The site on HmuS, a bacterial hemin-degrading protein, posed a problem of mixed chemistry. Its strands displayed methionine, leucine and aromatic side chains among lysines, arginines and glutamates, so a binder had to cover nonpolar surface while accommodating the charges beside it. All structures were computed, and every shift in binding was a prediction, not a measurement.

Target sequence: MSAAESLRQRWEQTKQANPRMRALQIARTLGVSEAELVASACDGKQTVRLNTDWSVLFSKLERLGEVMALTRNEAAVHEKTGVYRNVSFKGFAGLVLDEEIDLRVFHQRWGFAFALPVENARGTLLSLQFFDKEGHAVHKIYLKDADRARQFNDLVEEFRHPDQSPFIEITRHLEKDTTRPAEHIDKDALLRTWSALRDTHDFFPMLRDFEIGRTDALKLAEGSFSWKVKRETTQEMLLLASGRQIPIMVFVGNSGMIQIHSGPVQKIKVMENWVNIMDPRFNLHLREDLIAETWIVEKPTDDGPVTSLELFDAEGAQIVTFFGARKPGKPELASWTDLTSELKKQMTA

Starting sequence of the 94-residue minibinder: MDIKEENAVQAAKDLEFLGKLRDNNDEEEIKFLILYMEVFLEQLKKIDNEELKEDGKKLKKYLKEKGYEDIDKVYKLLKKEIDKLEDFLKKKSR

Predicted complex (target, then binder):
Amino acid sequence: MSAAESLRQRWEQTKQANPRMRALQIARTLGVSEAELVASACDGKQTVRLNTDWSVLFSKLERLGEVMALTRNEAAVHEKTGVYRNVSFKGFAGLVLDEEIDLRVFHQRWGFAFALPVENARGTLLSLQFFDKEGHAVHKIYLKDADRARQFNDLVEEFRHPDQSPFIEITRHLEKDTTRPAEHIDKDALLRTWSALRDTHDFFPMLRDFEIGRTDALKLAEGSFSWKVKRETTQEMLLLASGRQIPIMVFVGNSGMIQIHSGPVQKIKVMENWVNIMDPRFNLHLREDLIAETWIVEKPTDDGPVTSLELFDAEGAQIVTFFGARKPGKPELASWTDLTSELKKQMTA
Amino acid sequence: MDIKEENAVQAAKDLEFLGKLRDNNDEEEIKFLILYMEVFLEQLKKIDNEELKEDGKKLKKYLKEKGYEDIDKVYKLLKKEIDKLEDFLKKKSR
């Protein structure tokens, strides 16, 4: 019996045993993924499953006008208001390149999408919600312009999936990236390759070629290209960048998306375990208590070194990455270099 | 509109949008909504209109004391303040 057949069977058994239980309650009882929970309300009317023509769908999102684009992982929520412009897809990746909505789309792992209302006592928002093949949310889009409801509905009908049943089949695989133990990595070779980088985009390929985890590479390069700093460094960086008017870039990613903000940040609010940016067109909500490691990292480029502040959870997964605002082919802003140098001196762990 | 009025209008739009997004059954989302209410009230207090300034001060105090428990009541009060702001701006443009 396949996993999908087993879930369908358990669903039907639960429904028969509890005939008054609504689909949402059945899904929660079974402990299903977020995508399965959303699908449980799918009726082809209020909640509509969308087909998988991702690149074509994204190329038409401009019709919606202003929207809120939401990308999150376990520790950070990144929200941007804007219009989906300059969409392009090549091979395994897509781009949305607008001043406000700046996305890297990795759609190979995407599996499901739905159009649905988000409702509460204060009103209703129309949304498009996208999930990877394991049922984890990768991106959500909320309509902000009430005058565009017709365009939203037209888009939904154009991309309607032929199957509107409340069942989807997720992939439950536990594939882990294999990396070599750090003591088996040739440190001198790693540092030589790192010192020879010409573009920050070559950093991940370097890690892959050495078969080393990102945090292990940072530990090996400590004092040369990386410096471990205190958890509180992000909060201090944001306050100083705001106070000094240093424009930054803020990256939040998950299995299928990276969302990017570029520009100054103004409203920094700390609330219990959260560090928040609350600017008019950009919000970041960051669980400070989920930050296990914080690193300042330097990467050589043809335009000079580029410095980042990189945050990792207890599993070694990236939460948020910060850079100074930078145009391609231009050096890093001196104000950002100065700020990160100060933080390196003051916040060493 | 001057920059203070533009900031208040944008904060009002953000509050209305985020009020529809945040779930009353999630403690963290209520707290996020309160933060946006605070942002709106701070902008309202900067407007050159004595009624709006006084409303901003009174509602900020109420939000601090009762906002979490009375989130839907506070939201309704802030929606009335958005209406007052809009009326003020319409009269000024005439």
């Amino acid at each position: 019996m396949s996993a999908a057949e087993s879930l369908r069977q358990r669903w039907e058994q639960t429904k028969q045993a509890n005939p008054r239980m609504r689909a949402l309650q059945i899904a929660r009882t079974l402990g299903v993924s977020e995508a399965e929970l959303v699908a449980s309300a799918c009726d082809g009317k209020q909640t509509v499953r969308l087909n998988t023509d991702w690149s074509v769908l994204f190329s038409k999102l401009e019709r919606l006008g202003e929207v809120m684009a939401l990308t999150r992982n376990e520790a950070a929520v990144h929200e941007k208001t804007g219009v989906y412009r300059n969409v392009s897809f090549k091979g395994f990746a897509g781009l949305v390149l607008d001043e406000e909505i700046d996305l890297r789309v990795f759609h190979q792992r995407w599996g499901f999408a739905f159009a649905l209302p988000v409702e509460n006592a204060r009103g209703t928002l129309l949304s498009l919600q996208f999930f990877d093949k394991e049922g984890h949310a990768v991106h959500k889009i909320y309509l902000k312009d009430a005058d565009r409801a017709r365009q939203f509905n037209d888009l939904v009908e154009e991309f309607r999936h032929p199957d509107q049943s409340p069942f989807i089949e997720i992939t439950r695989h536990l594939e882990k990236d294999t990396t070599r133990p750090a003591e088996h990595i040739d440190k001198d070779a790693l540092l030589r390759t790192w010192s020879a980088l010409r573009d920050t985009h070559d950093f991940f390929p370097m890690l892959r070629d050495f078969e080393i985890g990102r945090t292990d590479a940072l530990k090996l390069a400590e004092g040369s290209f990386s410096w471990k700093v205190k958890r509180e460094t992000t909060q201090e960086m944001l306050l100083l960048a705001s106070g000094r008017q240093i424009p930054i870039m803020v990256f939040v990613g998950n299995s299928g998306m990276i969302q990017i903000h570029s520009g100054p940040v103004q409203k920094i609010k700390v609330m219990e375990n959260w560090v928040n940016i609350m600017d008019p067109r950009f919000n970041l909500h960051l669980r400070e208590d989920l930050i296990a490691e914080t690193w300042i990292v330097e990467k050589p480029t043809d335009d000079g070194p580029v410095t980042s502040l990189e945050l990792f959870d207890a599993e070694g997964a990236q939460i948020v990455t910060f850079f100074g605002a930078r145009k391609p082919g231009k050096p890093e802003l001196a104000s950002w270099t100065d700020l990160t140098s100060e933080l390196k001196k003051q916040m060493t762990a | 509109m001057d920059i203070k009025e533009e900031n208040a209008v944008q904060a009002a739009k953000d509050l209305e949008f985020l009020g529809k997004l945040r779930d009353n059954n999630d403690e963290e989302e209520i707290k996020f909504l309160i933060l946006y209410m605070e942002v709106f009230l701070e902008q309202l207090k900067k407007i050159d209109n004595e009624e709006l300034k006084e409303d901003g001060k009174k509602l900020k105090k109420y939000l601090k004391e009762k906002g979490y428990e009375d989130i839907d009541k506070v939201y309704k009060l802030l929606k009335k303040e958005i209406d007052k702001l809009e009326d003020f701006l319409k009269k000024k443009s005439r």

Helix 1 of the binder and the following loop lay against target Asn120, Arg122, Leu125 and Tyr142, while helix 2 covered target Met271, Trp274 and Met278. A script chose the substitutions, and each trial was built on and compared with the best design so far, called the reference.

Trial 1 made Leu21Ile in helix 1, where the leucine rested against target Leu125 and Tyr142. Predicted binding was essentially unchanged, and the substitution was not kept. Isoleucine retained both partners, suggesting that this nonpolar patch accepted either branching pattern, although binder Phe17 lost contact with target Tyr142.

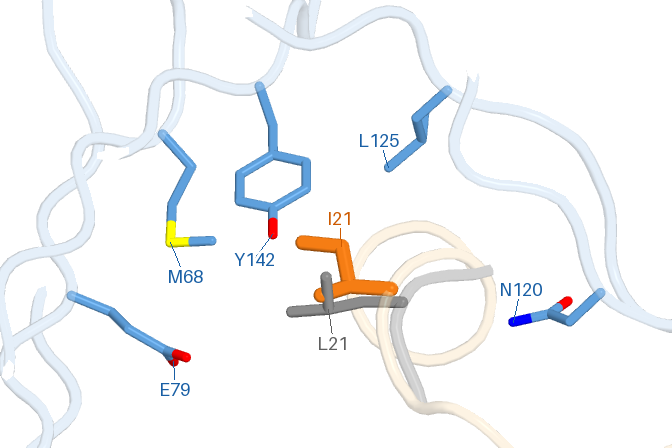
Leu21Ile is shown with the old side chain in gray, the new one in orange, and target residues including Leu125 and Tyr142 in blue. Dashes in these pictures mark polar contacts in a single prediction; the text follows the consensus of the predictions, so the two can differ.

In trial 2, Lys20Glu replaced a helix 1 lysine that lay against target Gly123 and Leu125 and hydrogen-bonded through its backbone to target Asn120. The charge reversal was predicted to weaken binding greatly and was discarded. The variant could not be placed reliably on the target, so no contacts were available to explain the loss.

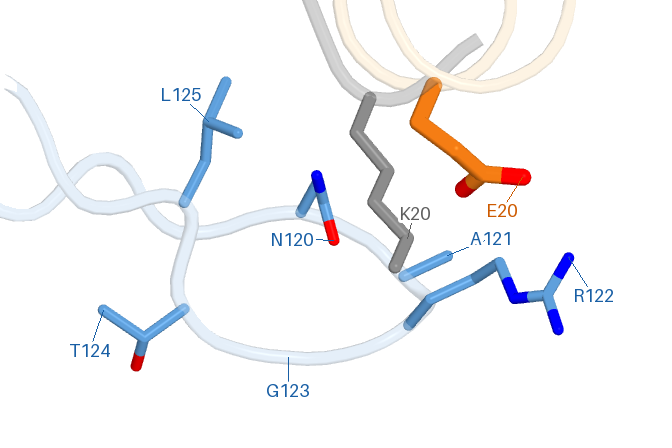
Lys20Glu is shown beside the target segment from Asn120 to Leu125.

Trial 3 combined Phe17Ser and Leu21Phe in helix 1. Both original residues touched target Leu125 and Tyr142, and the phenylalanine also reached target Met68 and Lys144. Predicted binding fell sharply, and the pair was dropped. No dependable bound arrangement emerged. Serine may have left the patch uncovered, or the new ring may have crowded it, but the effects were not separated.

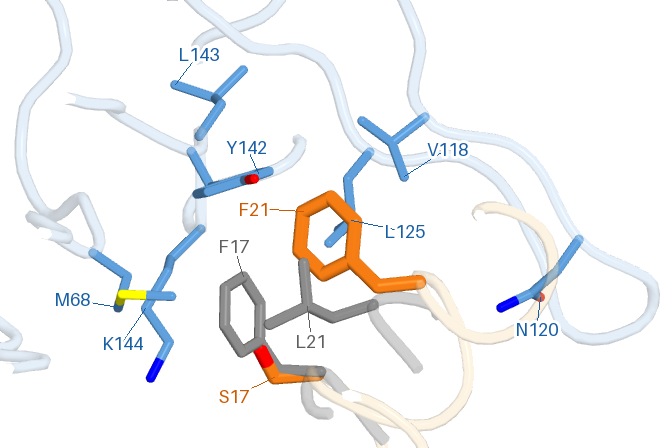
Phe17Ser and Leu21Phe are overlaid on the reference pose near target Met68, Leu125, Tyr142 and Lys144.

Phe32Leu, in trial 4, replaced a helix 2 ring that contacted target Met271, Trp274 and His285. Binding was predicted to stay about the same, leaving the reference in place. Leucine kept the tryptophan and histidine contacts but lost the methionine, while binder Leu35 and Val39 gained packing nearby, which may have compensated.

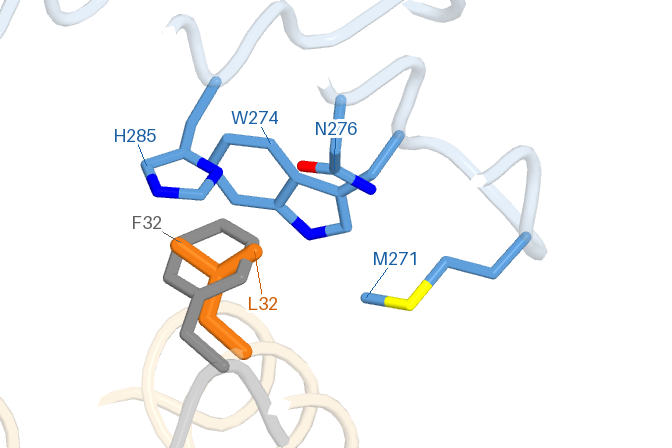
Phe32Leu is shown among target Met271, Trp274, Asn276 and His285.

Trial 5 introduced Leu18Met in helix 1, where the leucine only grazed target Glu79. The substitution was predicted to strengthen binding, and this variant became the reference. Methionine lightly touched target Met68, Glu79 and Asn283. Elsewhere, binder Leu35 gained packing against target Lys269 and Asn276, and binder Tyr36 gained a hydrogen bond to target Glu79 while leaving target His285. The flexible methionine may have helped indirectly, by letting helix 2 settle differently.

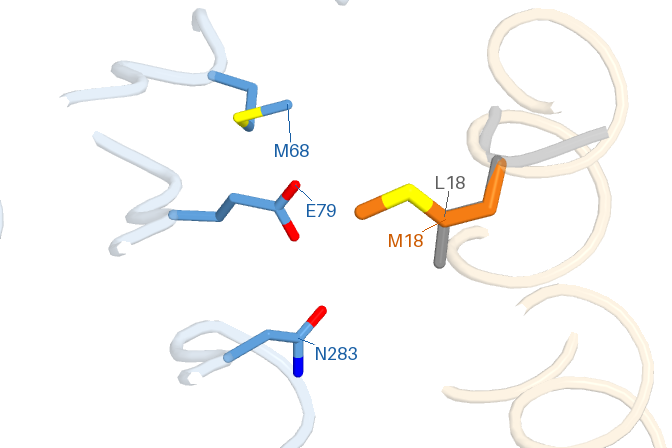
Leu18Met is shown with target Met68, Glu79 and Asn283.

Trial 6 paired Lys20Tyr with Leu35Val. The lysine sat against target Gly123 and Leu125, and the helix 2 leucine spanned target Lys269, Met271, Asn276 and Met278. Together the substitutions were predicted to weaken binding severely, and neither was retained. The bound position was uncertain, so a poor fit of the bulky tyrosine and the shorter reach of valine both remained possible causes.

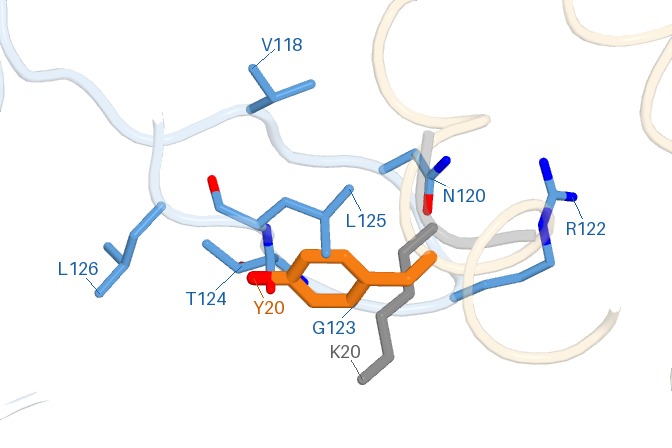
Lys20Tyr is overlaid on the reference pose near target Asn120, Gly123 and Leu125.

Trial 7 made Glu29Thr and Leu33Lys in helix 2. The glutamate had no consistent target partner, and the leucine just brushed target Arg122. A large weakening of binding was predicted, and the pair was set aside. Threonine scarcely reached target Arg22, while the new lysine placed a positive charge near target Arg122. Binder Gly19 lost its backbone hydrogen bonds to target Asn120 and Arg122, and binder Arg22 came close to the target's own Arg22. Repulsion plausibly disturbed this region, though neither substitution was tested alone.

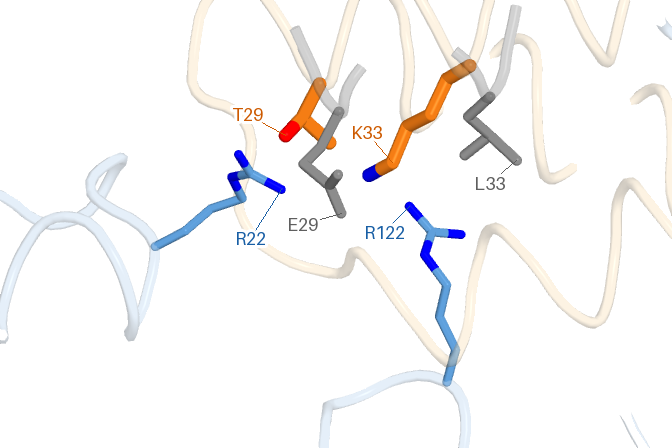
Leu33Lys and Glu29Thr are shown with target Arg22 and Arg122.

In trial 8, Lys20Leu put a nonpolar side chain where the lysine met target Gly123 and Leu125. Predicted binding was much weaker, and the reference stood. No reliable complex was obtained, but the result suggested that hydrophobicity alone could not replace the lysine's charge or its long, unbranched shape.

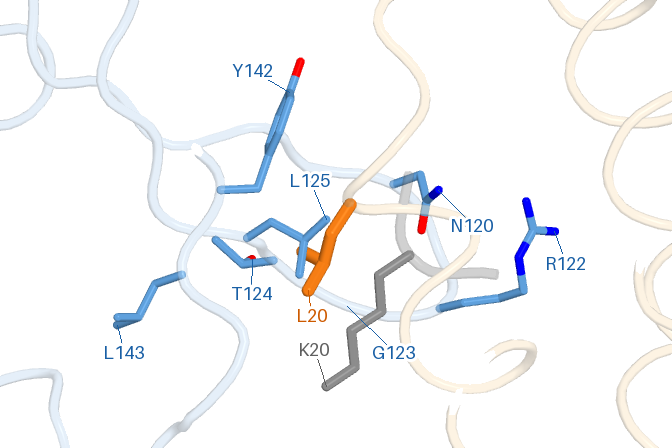
Lys20Leu is overlaid on the reference pose near target Asn120, Gly123, Leu125 and Tyr142.

Trial 9 joined Lys20Ile, at that same contact, to Asn25Ile in the binder loop, where the asparagine touched target Arg20. The combination was predicted to weaken binding greatly and was not kept. Binder Ile20 preserved the backbone bond to target Asn120 and packed against target Val118 and Arg122 through Leu125, while binder Ile25 skimmed target Arg22. However, binder Gly19 and Arg22 lost their backbone bonds to target Asn120, and binder Leu21 left target Leu125. The broader packing apparently failed to offset these losses.

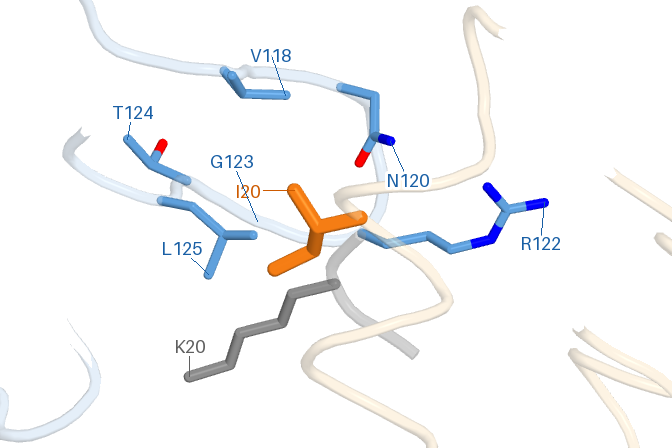
Lys20Ile is shown with target Val118, Asn120 and Arg122 through Leu125.

Trial 10 made Tyr36Phe and Gln43Glu in helix 2. The tyrosine hydrogen-bonded to target Glu79 and Asn283 and packed against target Met278 and Asn283, whereas the glutamine had no stable contact. Stronger binding was predicted, and both substitutions entered the reference. Phenylalanine kept the packing without the hydrogen bonds, and glutamate formed a salt bridge with target Lys267. That charge pair was a plausible contributor, but its share was not isolated.

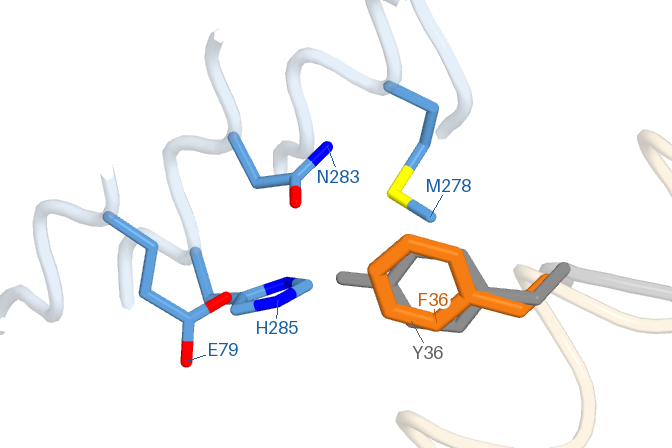
Tyr36Phe is shown with target Glu79, Met278, Asn283 and His285.

Met18Asn and Lys20Thr followed in trial 11, replacing the methionine near target Met68, Glu79 and Asn283 and the lysine against target Gly123 and Leu125. Predicted binding dropped steeply, and both were discarded. The variant had no trustworthy placement. The result resembled the other replacements of binder Lys20, although losing the methionine may also have mattered.

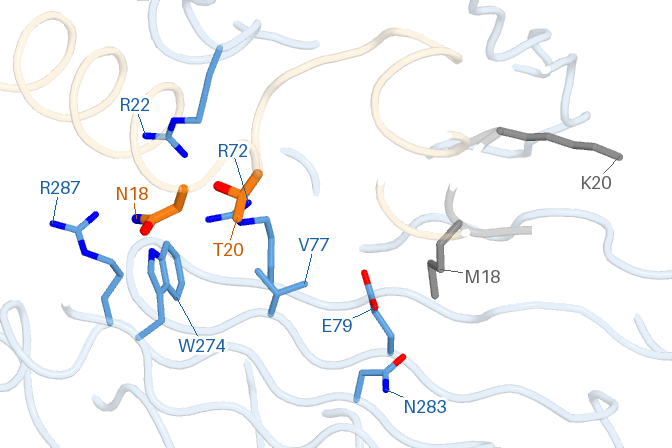
The Lys20Thr and Met18Asn variant is overlaid on the reference pose, with target residues including Glu79, Trp274 and Asn283.

Trial 12 combined Asp14Asn in helix 1 with Phe36His in helix 2. The aspartate made glancing contact with target Lys144 and Pro280, and the phenylalanine lay against target Met278 and Asn283. The pair was predicted to strengthen binding and was carried forward. Asparagine hydrogen-bonded to the backbone of target Pro280, while histidine stayed against target Met278 and hydrogen-bonded to target Asn283. Both new side chains could donate hydrogen bonds where their predecessors could not, so either or both may have helped.

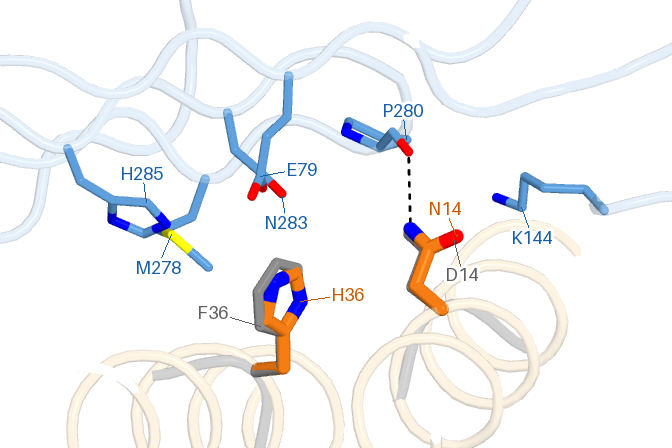
Phe36His and Asp14Asn are shown with target residues including Met278, Pro280 and Asn283.

Trial 13 tested Phe17Tyr and Glu42Asp. The phenylalanine covered target Met68, Leu125, Tyr142 and Lys144, and the helix 2 glutamate formed salt bridges with target Lys267 and Lys269. Little change in binding was predicted, and neither was adopted. Tyrosine kept most of the packing and hydrogen-bonded to the backbone of target Tyr142 and Leu143, while the shorter aspartate reached only target Lys269. A gain may have cancelled a loss, or both may have been neutral.

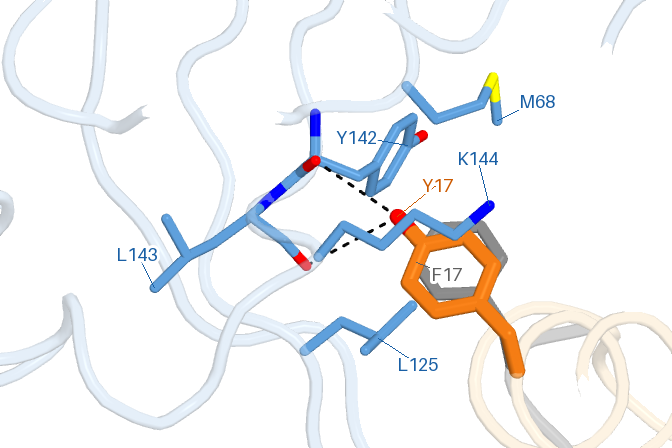
Phe17Tyr is shown with target Met68, Leu125, Tyr142, Leu143 and Lys144.

In trial 14, Lys31Met replaced a helix 2 lysine that lay against target Met271 and Glu272 and formed a salt bridge with the latter. Predicted binding held about level, and the reference was retained. Methionine packed against target Met271 and Trp274, and binder Tyr68 gained a hydrogen bond to target Glu272. These contacts may have balanced the lost salt bridge.

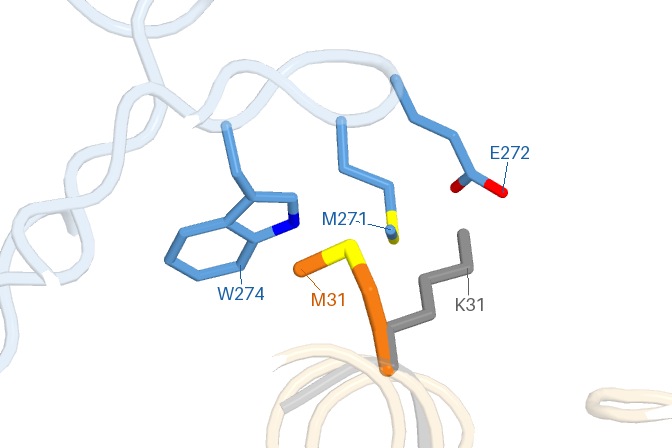
Lys31Met is shown with target Met271, Glu272 and Trp274.

The best design overall came from trial 12 and was predicted to bind far more strongly than the start, from which it differed by Asp14Asn, Leu18Met, Tyr36His and Gln43Glu. Its interface was modelled with confidence.

Final sequence: MDIKEENAVQAAKNLEFMGKLRDNNDEEEIKFLILHMEVFLEELKKIDNEELKEDGKKLKKYLKEKGYEDIDKVYKLLKKEIDKLEDFLKKKSR

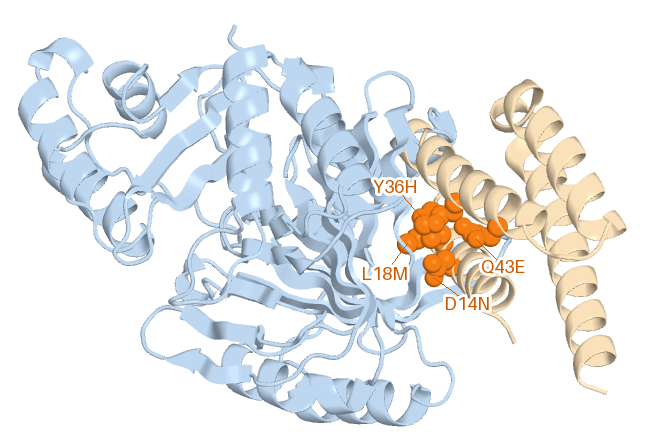
The final complex is shown with the target in pale blue, the binder in pale orange, and side chains that differ from the start as orange spheres.

On helix 1, the predictions favored an aromatic residue at binder position 17 and leucine or isoleucine at 21, covering target Leu125 and Tyr142, with methionine at 18. They also favored lysine at 20, within a stretch whose backbone hydrogen-bonded to target Asn120 and Arg122. On helix 2, the preferred design placed leucine at 35 across the target's methionines and glutamates at 38, 42 and 43 opposite target Lys267 and Lys269. Position 32 accepted phenylalanine or leucine, and 31 lysine or methionine. Asparagine at 14 and histidine at 36 were favored together, as hydrogen-bond partners for target Pro280 and Asn283. The predictions argued against replacing binder Lys20 and, on the evidence of paired substitutions only, against shrinking position 17 while enlarging 21 or bringing a positive charge near target Arg122.